Client: How does a binder grip a site where acidic side chains lie right beside a nonpolar patch? That is the problem on the bacterial mRNA interferase YafO.

The target sequence is: MALTAEYSHVTWDSFFQPTFAVYPELESQLQAEFITYKSTGAPSNLLGRDAPFDFPPFAVDANVQHIHVNLHFQLTWSARQENYNRTSDHYLIYTEHMWDSGRFLLMGLITPAHERMPARDTRLLSYFSEVAEDFHAS

My starting minibinder, 68 residues long, is: SDPFVEIELELIKTAADPAEVLRALLDATDDPDGEDGRKLRILFRAYRRRGVSWEAILRAYLARKAAQ

Folding the sequences together gives this model.
Amino acid sequence: MALTAEYSHVTWDSFFQPTFAVYPELESQLQAEFITYKSTGAPSNLLGRDAPFDFPPFAVDANVQHIHVNLHFQLTWSARQENYNRTSDHYLIYTEHMWDSGRFLLMGLITPAHERMPARDTRLLSYFSEVAEDFHAS
Amino acid sequence: SDPFVEIELELIKTAADPAEVLRALLDATDDPDGEDGRKLRILFRAYRRRGVSWEAILRAYLARKAAQ
């Protein structure tokens, strides 16, 4: 089954371009490694813990998920380390289309995540949830 | 027979409140608390945000469900 991952045109200028301007090779690398990871389930030096947001309910409904990213390769993840334990403060925010299995939308690269997406401030997650809803409806 | 068709006609004639329409559609779905309900809520919110009629939302939902 062929998997696809596309960068959101809606969120590109605000949530991808600033990072990719600093790390120009990351745009193609992140997309390619995302597809490989979803296709194989194999651990990655770039992509770590992969989990849905479990709060608030609107983000759960919208299927908003995040992957921890080893931005700058500053973290050393052991080859034997379970993917869930490969954590960082840099989140790739994404969703999978609710109807077209294997069709993914990449919505933002958030760094540092603890400052920009703290649990008590859901405004950014609400924005990504609406972007995800529009993607699901396409 | 799909209960959405019967509700659709009545809702077109009487609906003034999107929340009431969504509630009625969810009550008529086979699995309102599961994936069917989740998918319907998502389509409803996305299309209503774009100004799409609830009738078009229902048709889009039914078409996608039939393709599964």

Consultant: The binder's helix 3 runs along the target's acidic D61, E130, E133 and D134 and its nonpolar M98, W99 and A137. Helix 4 also reaches the last two. All structures and binding effects here are predicted rather than measured. Each step mutates the binder and is compared with the running best.

Client: Does A60T reduce predicted binding?

Consultant: No, it increases it, and the variant becomes the running best. Neither alanine nor threonine at this helix 4 position keeps up any contact with the target, so the contacts don't explain the gain.

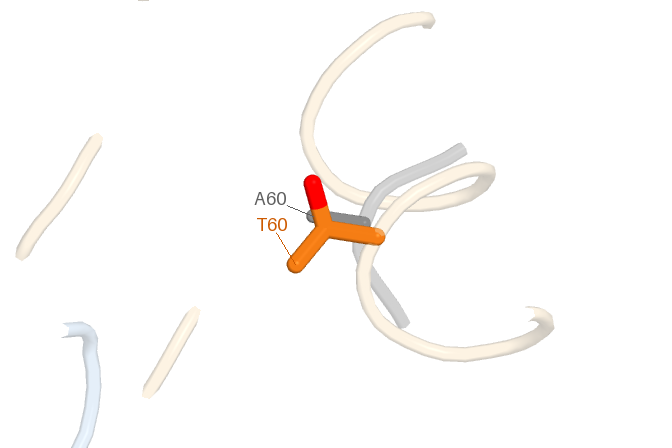
A60T, with the old side chain gray and the new one orange; target residues, blue in these close-ups, are too distant to appear here. These views use one predicted model apiece and draw its polar contacts as dashes; the description keeps to bonds found in a majority of the models.

Client: Is L40M/Y47G deleterious to binding?

Consultant: No, it is predicted to be highly advantageous, and both mutations join the running best. In helix 3, position 40 has no lasting target contact before or after. Glycine gives up Y47's packing and backbone hydrogen bond with target A137, and binder Y61 leaves target W99, while binder R50 gains a salt bridge to target D134. Removing the bulky ring may let the helix settle better, but neither mutation can be credited alone.

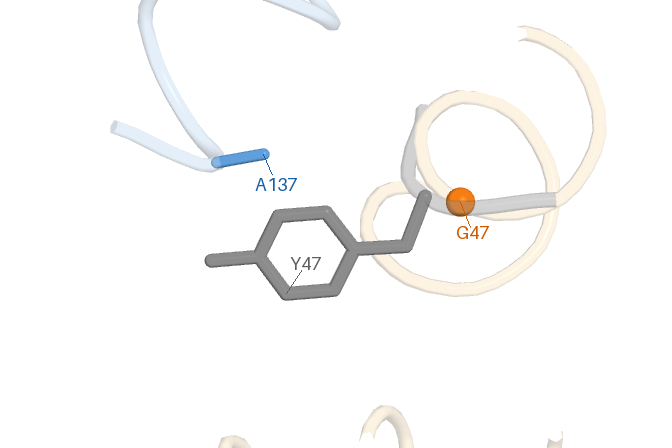
Y47G beside target A137.

Client: Would R64F be a gain or a loss?

Consultant: A large predicted loss. From helix 4, R64 lies against target W99 and A137 and hydrogen-bonds to the backbone of target H136, A137 and S138. Phenylalanine keeps the packing and adds target H97, but cannot make those bonds. Binder R41 also loses its salt bridge to target D61, so the cost may extend across the interface.

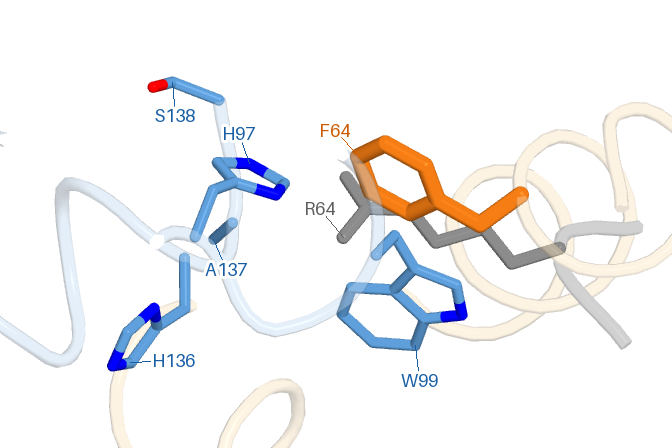
R64F with target H97, W99, H136, A137 and S138.

Client: How would you tag K39W/R64K: better, worse or tie?

Consultant: Worse by far, as modelled. In helix 3, tryptophan retains K39's packing against target M98 and W99 and adds a hydrogen bond to the target's H136 backbone. Lysine at 64 trades arginine's backbone bonds for a salt bridge to target D100. Meanwhile binder R38, R41 and I42 all lose contacts with target D61, which may outweigh the additions.

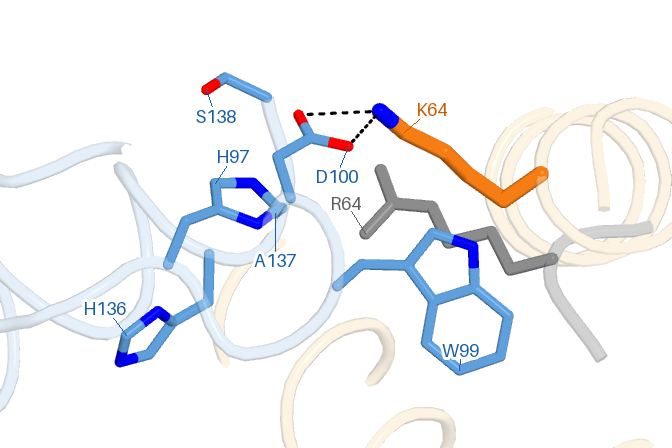
R64K with target W99, D100, H136, A137 and S138.

Client: Does R38W/I42Y reduce binding?

Consultant: Yes, the prediction drops sharply. R38 normally hydrogen-bonds to the backbone of target V60 and D61, while I42, a turn along helix 3, nestles among target D61, A62, M98, E133 and H136. Large aromatic rings may not fit there, but the variant cannot be placed reliably, so its contacts are unknown.

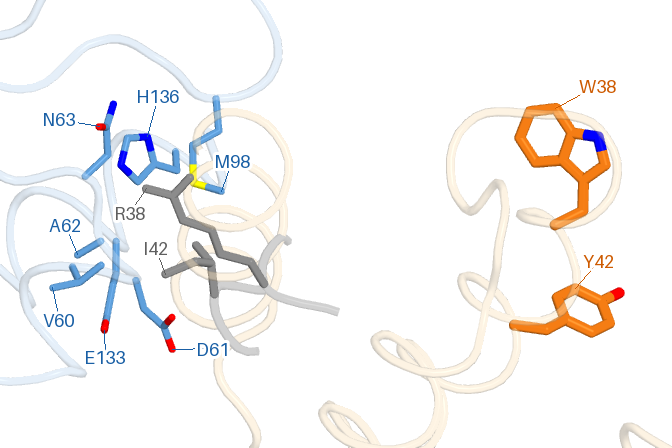
R38W/I42Y laid onto the earlier design's pose, near target V60, D61, A62, M98, E133 and H136.

Client: Is K39Y/I42N deleterious?

Consultant: Yes, severely so in the prediction, again with no trustworthy binding geometry. Tyrosine replaces the flexible lysine lying against target M98 and W99, and asparagine puts a polar amide where isoleucine was tucked in. Burying that amide could be costly, though either mutation might be responsible.

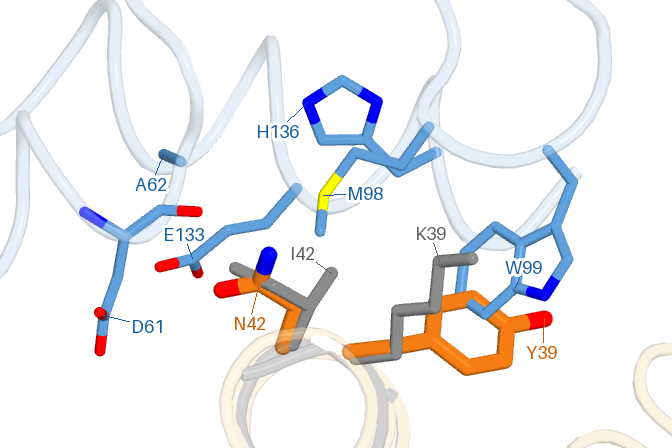
K39Y/I42N laid onto the earlier design's pose, near target D61, M98, W99, E133 and H136.

Client: Would I42M/R45E be a gain or a loss?

Consultant: A predicted loss. Methionine reaches the same target residues as isoleucine. R45, also on helix 3, forms salt bridges with target D61 and E133, whereas glutamate loses both and sets a negative charge beside E133. Repulsion is a likely cause, although the pair doesn't isolate it.

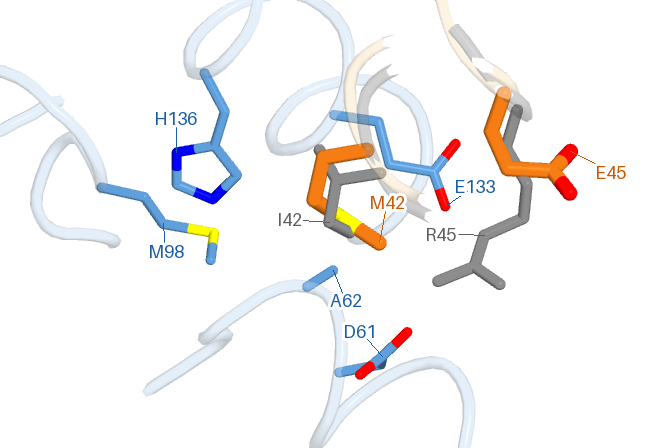
I42M/R45E with target D61, A62, M98, E133 and H136.

Client: Better, worse or tie for L43F?

Consultant: Much worse, by prediction. Both side chains reach from helix 3 to target W99 and A137, but with phenylalanine, binder I42 loses target D61 and A62, and binder A46 loses target E133. The larger ring seems to wedge its neighbours away from the surface.

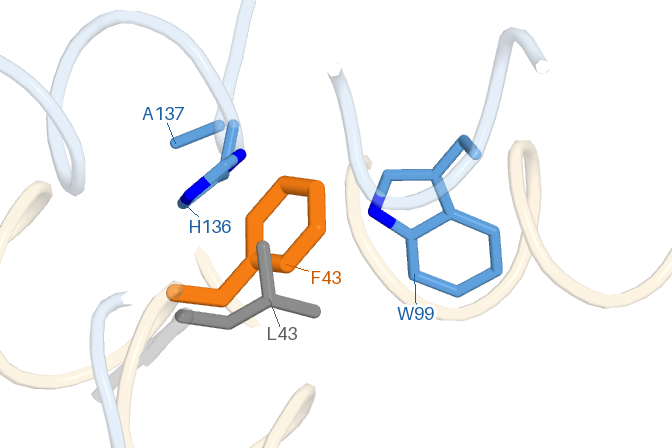
L43F with target W99, H136 and A137.

Client: Does R50L reduce binding?

Consultant: No, predicted binding holds about level, and the running best keeps R50. Leucine at this helix 3 position drops the salt bridge to target D134 and finds no replacement. That bridge appears dispensable, perhaps because binder R49 also pairs with the same aspartate.

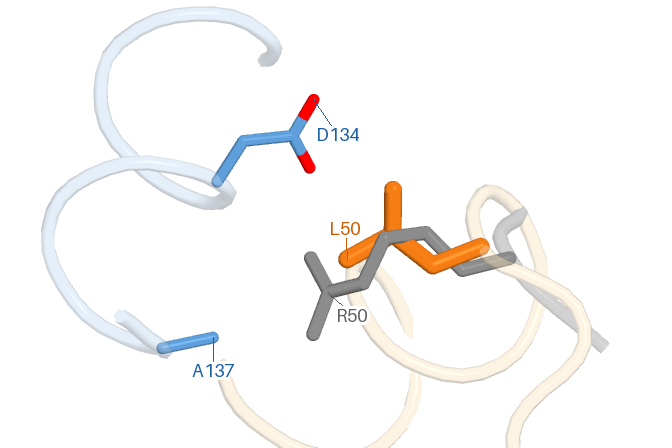
R50L with target D134 and A137.

Client: Is R41Q/R50F deleterious?

Consultant: Yes, it is predicted to be very deleterious, and the binder's placement becomes uncertain. These helix 3 mutations remove the charges that pair with target D61 and D134. Since leucine is tolerated at 50, suspicion falls on losing R41, but phenylalanine could bring trouble of its own.

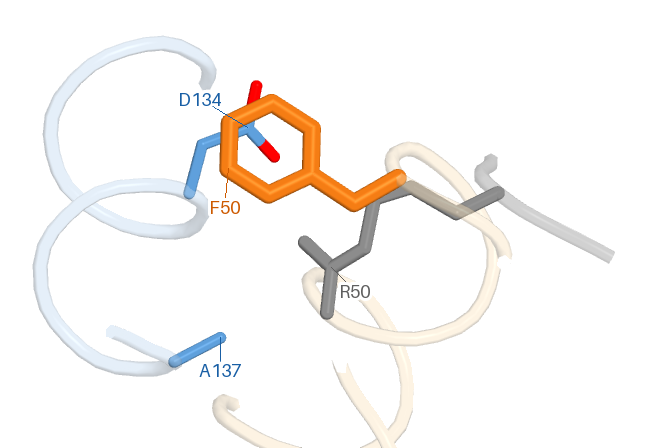
R50F with target D134 and A137.

Client: Would R38T/L43N be a gain or a loss?

Consultant: A large computed loss. Threonine still touches target D61 but lacks arginine's backbone hydrogen bonds and its reach to target M98. Asparagine only grazes target W99 and A137, where leucine packed. Binder R41 and I42 also let go of target D61. Lost reach and lost nonpolar surface may both contribute.

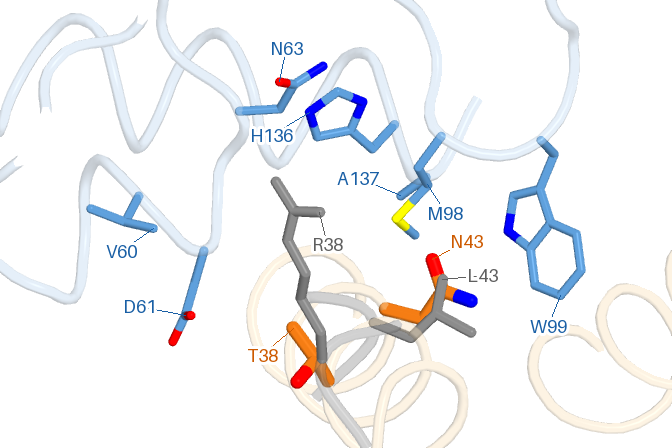
R38T/L43N with target V60, D61, M98, W99 and A137.

Client: Which tag fits K39E: better, worse or tie?

Consultant: Worse, by a wide predicted margin. Lysine lies along target M98 and W99, while glutamate keeps only W99. The shorter chain offers less hydrocarbon for packing, and its negative charge probably suits this acidic site poorly.

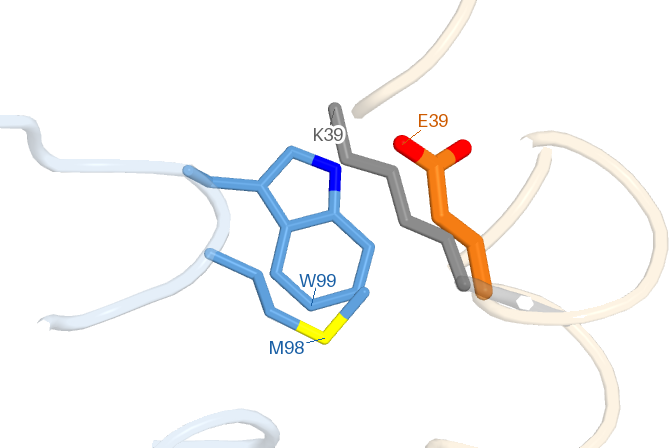
K39E with target M98 and W99.

Client: Does A56S/R64Q reduce binding?

Consultant: Yes, it reduces modelled binding. Position 56, in helix 4, makes no regular target contact either way. Glutamine at 64 keeps target W99 but loses the packing on target A137 and all of arginine's backbone bonds. That looks like the main cost, though an indirect effect of serine remains possible.

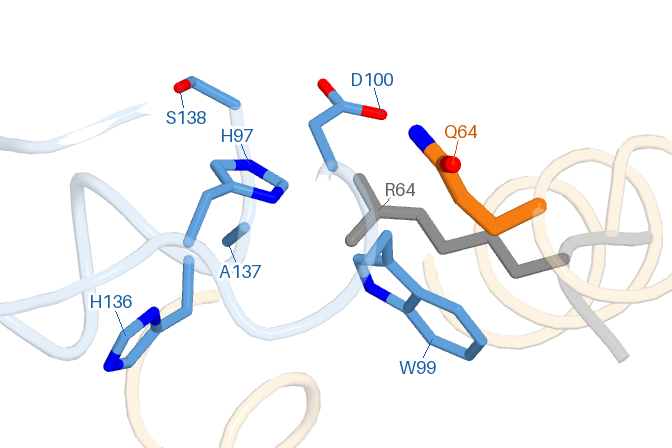
R64Q with target W99, H136, A137 and S138.

Client: Is R49H deleterious?

Consultant: Yes, it is expected to be. From helix 3, R49 hydrogen-bonds to the target's E130 backbone and forms salt bridges with target E133 and D134. Histidine, shorter and mostly uncharged, replaces those bridges with hydrogen bonds. Binder R45 and R50 also lose their bridges to these two acids, suggesting that the cluster prefers a long cation at 49.

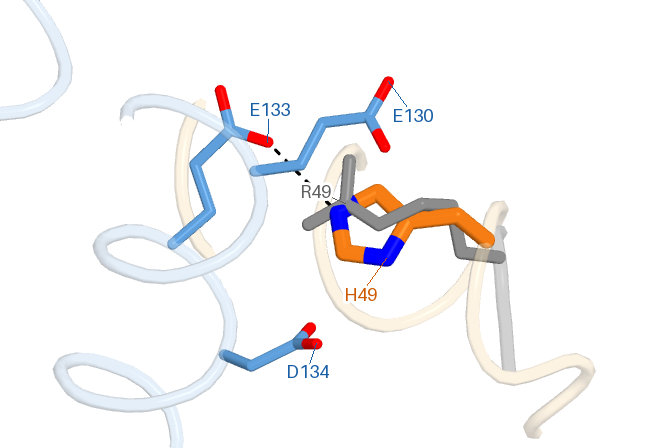
R49H with target E130, E133 and D134.

Client: Would I42V/R64F be a gain or a loss?

Consultant: A predicted gain, and both mutations enter the running best. The smaller valine keeps isoleucine's partners except target A62. Phenylalanine again gives up the backbone bonds and lies against target H97, W99 and A137. Binder Y61 and K65 now meet target W99, while binder L43 leaves it.

R64F alone was a large predicted loss, so valine changes how that ring is received. This time binder R38 and R41 keep their contacts, so perhaps trimming position 42 lets both helices seat together. What I42V would do alone is unknown.

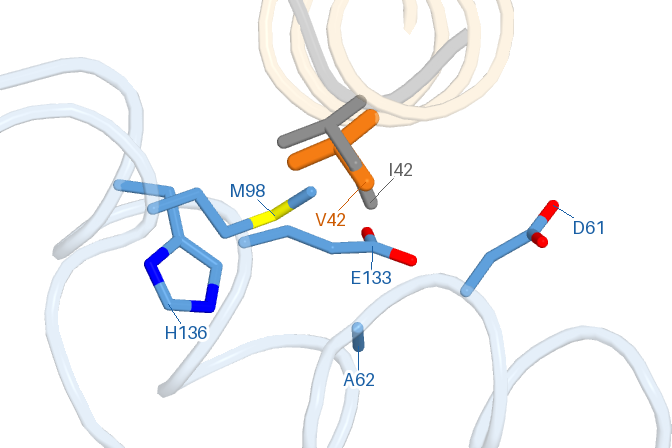
I42V with target D61, A62, M98, E133 and H136.

Client: Is F64Q better, worse or a tie?

Consultant: Worse in the prediction, so F64 stays. Glutamine holds target W99 but loses target H97 and A137, and binder K65 slips off that tryptophan. A broad aromatic face seems to cover this patch better than a polar amide.

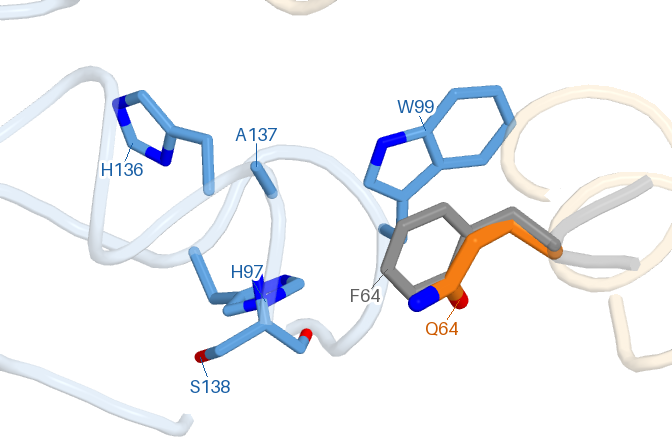
F64Q with target H97, W99, H136, A137 and S138.

Client: Does I57A reduce binding?

Consultant: Yes, predicted binding falls steeply. Neither residue at this helix 4 position has a stable target contact, and binder L43 even regains target W99, so the interface offers no explanation. Isoleucine may support the binder's own fold.

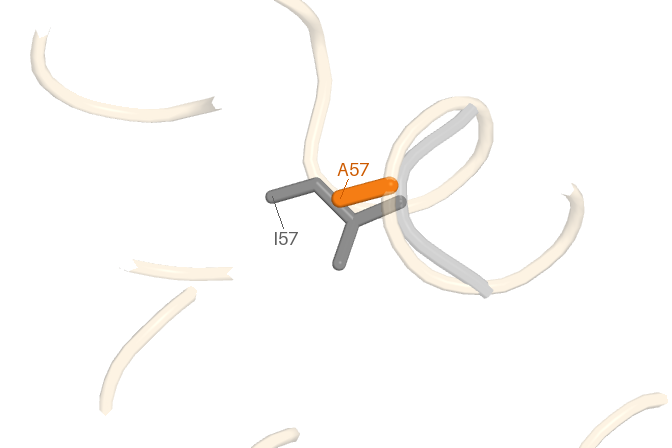
I57A, with no target residue near enough to be drawn.

Client: Which design is best overall?

Consultant: The one carrying L40M/I42V/Y47G/A60T/R64F. It is predicted to bind far better than the start, and its interface is modelled with confidence.

Its sequence is: SDPFVEIELELIKTAADPAEVLRALLDATDDPDGEDGRKMRVLFRAGRRRGVSWEAILRTYLAFKAAQ

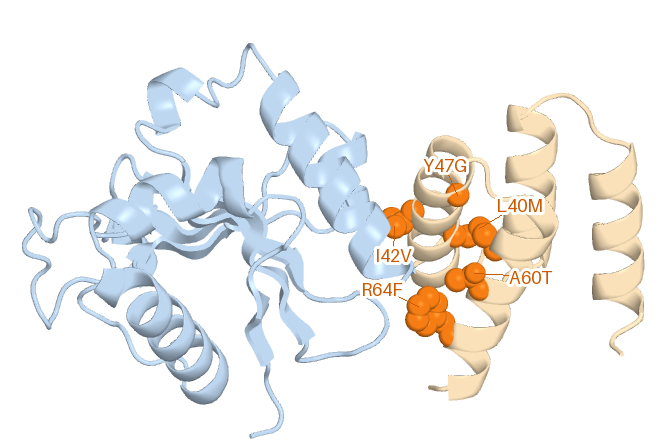
The whole final complex, with the target pale blue, the binder pale orange and side chains that differ from the start as orange spheres.

Client: So what does this target want from a binder?

Consultant: The predictions favor long, positive side chains along helix 3: R38 for the backbone of target V60 and D61, R41 for target D61, R45 for target E133, and R49 for target E133 and D134. The evidence for the first three comes from paired mutations, and binder R50 can give way to leucine.

For packing, they favor lysine at binder position 39 against target M98 and W99, a compact nonpolar residue at 42, and leucine at 43 against target A137. At binder position 64, phenylalanine over target H97, W99 and A137 is favored when 42 is valine, while arginine does better when 42 is isoleucine. They also favor keeping the binder's I57, T60 and M40/G47 pair, although none holds the target directly.

They argue against acidic residues facing this site, a bulky ring at binder position 43 and glutamine at 64. Aromatic or polar replacements at 42 also look risky, though they appear only alongside other mutations.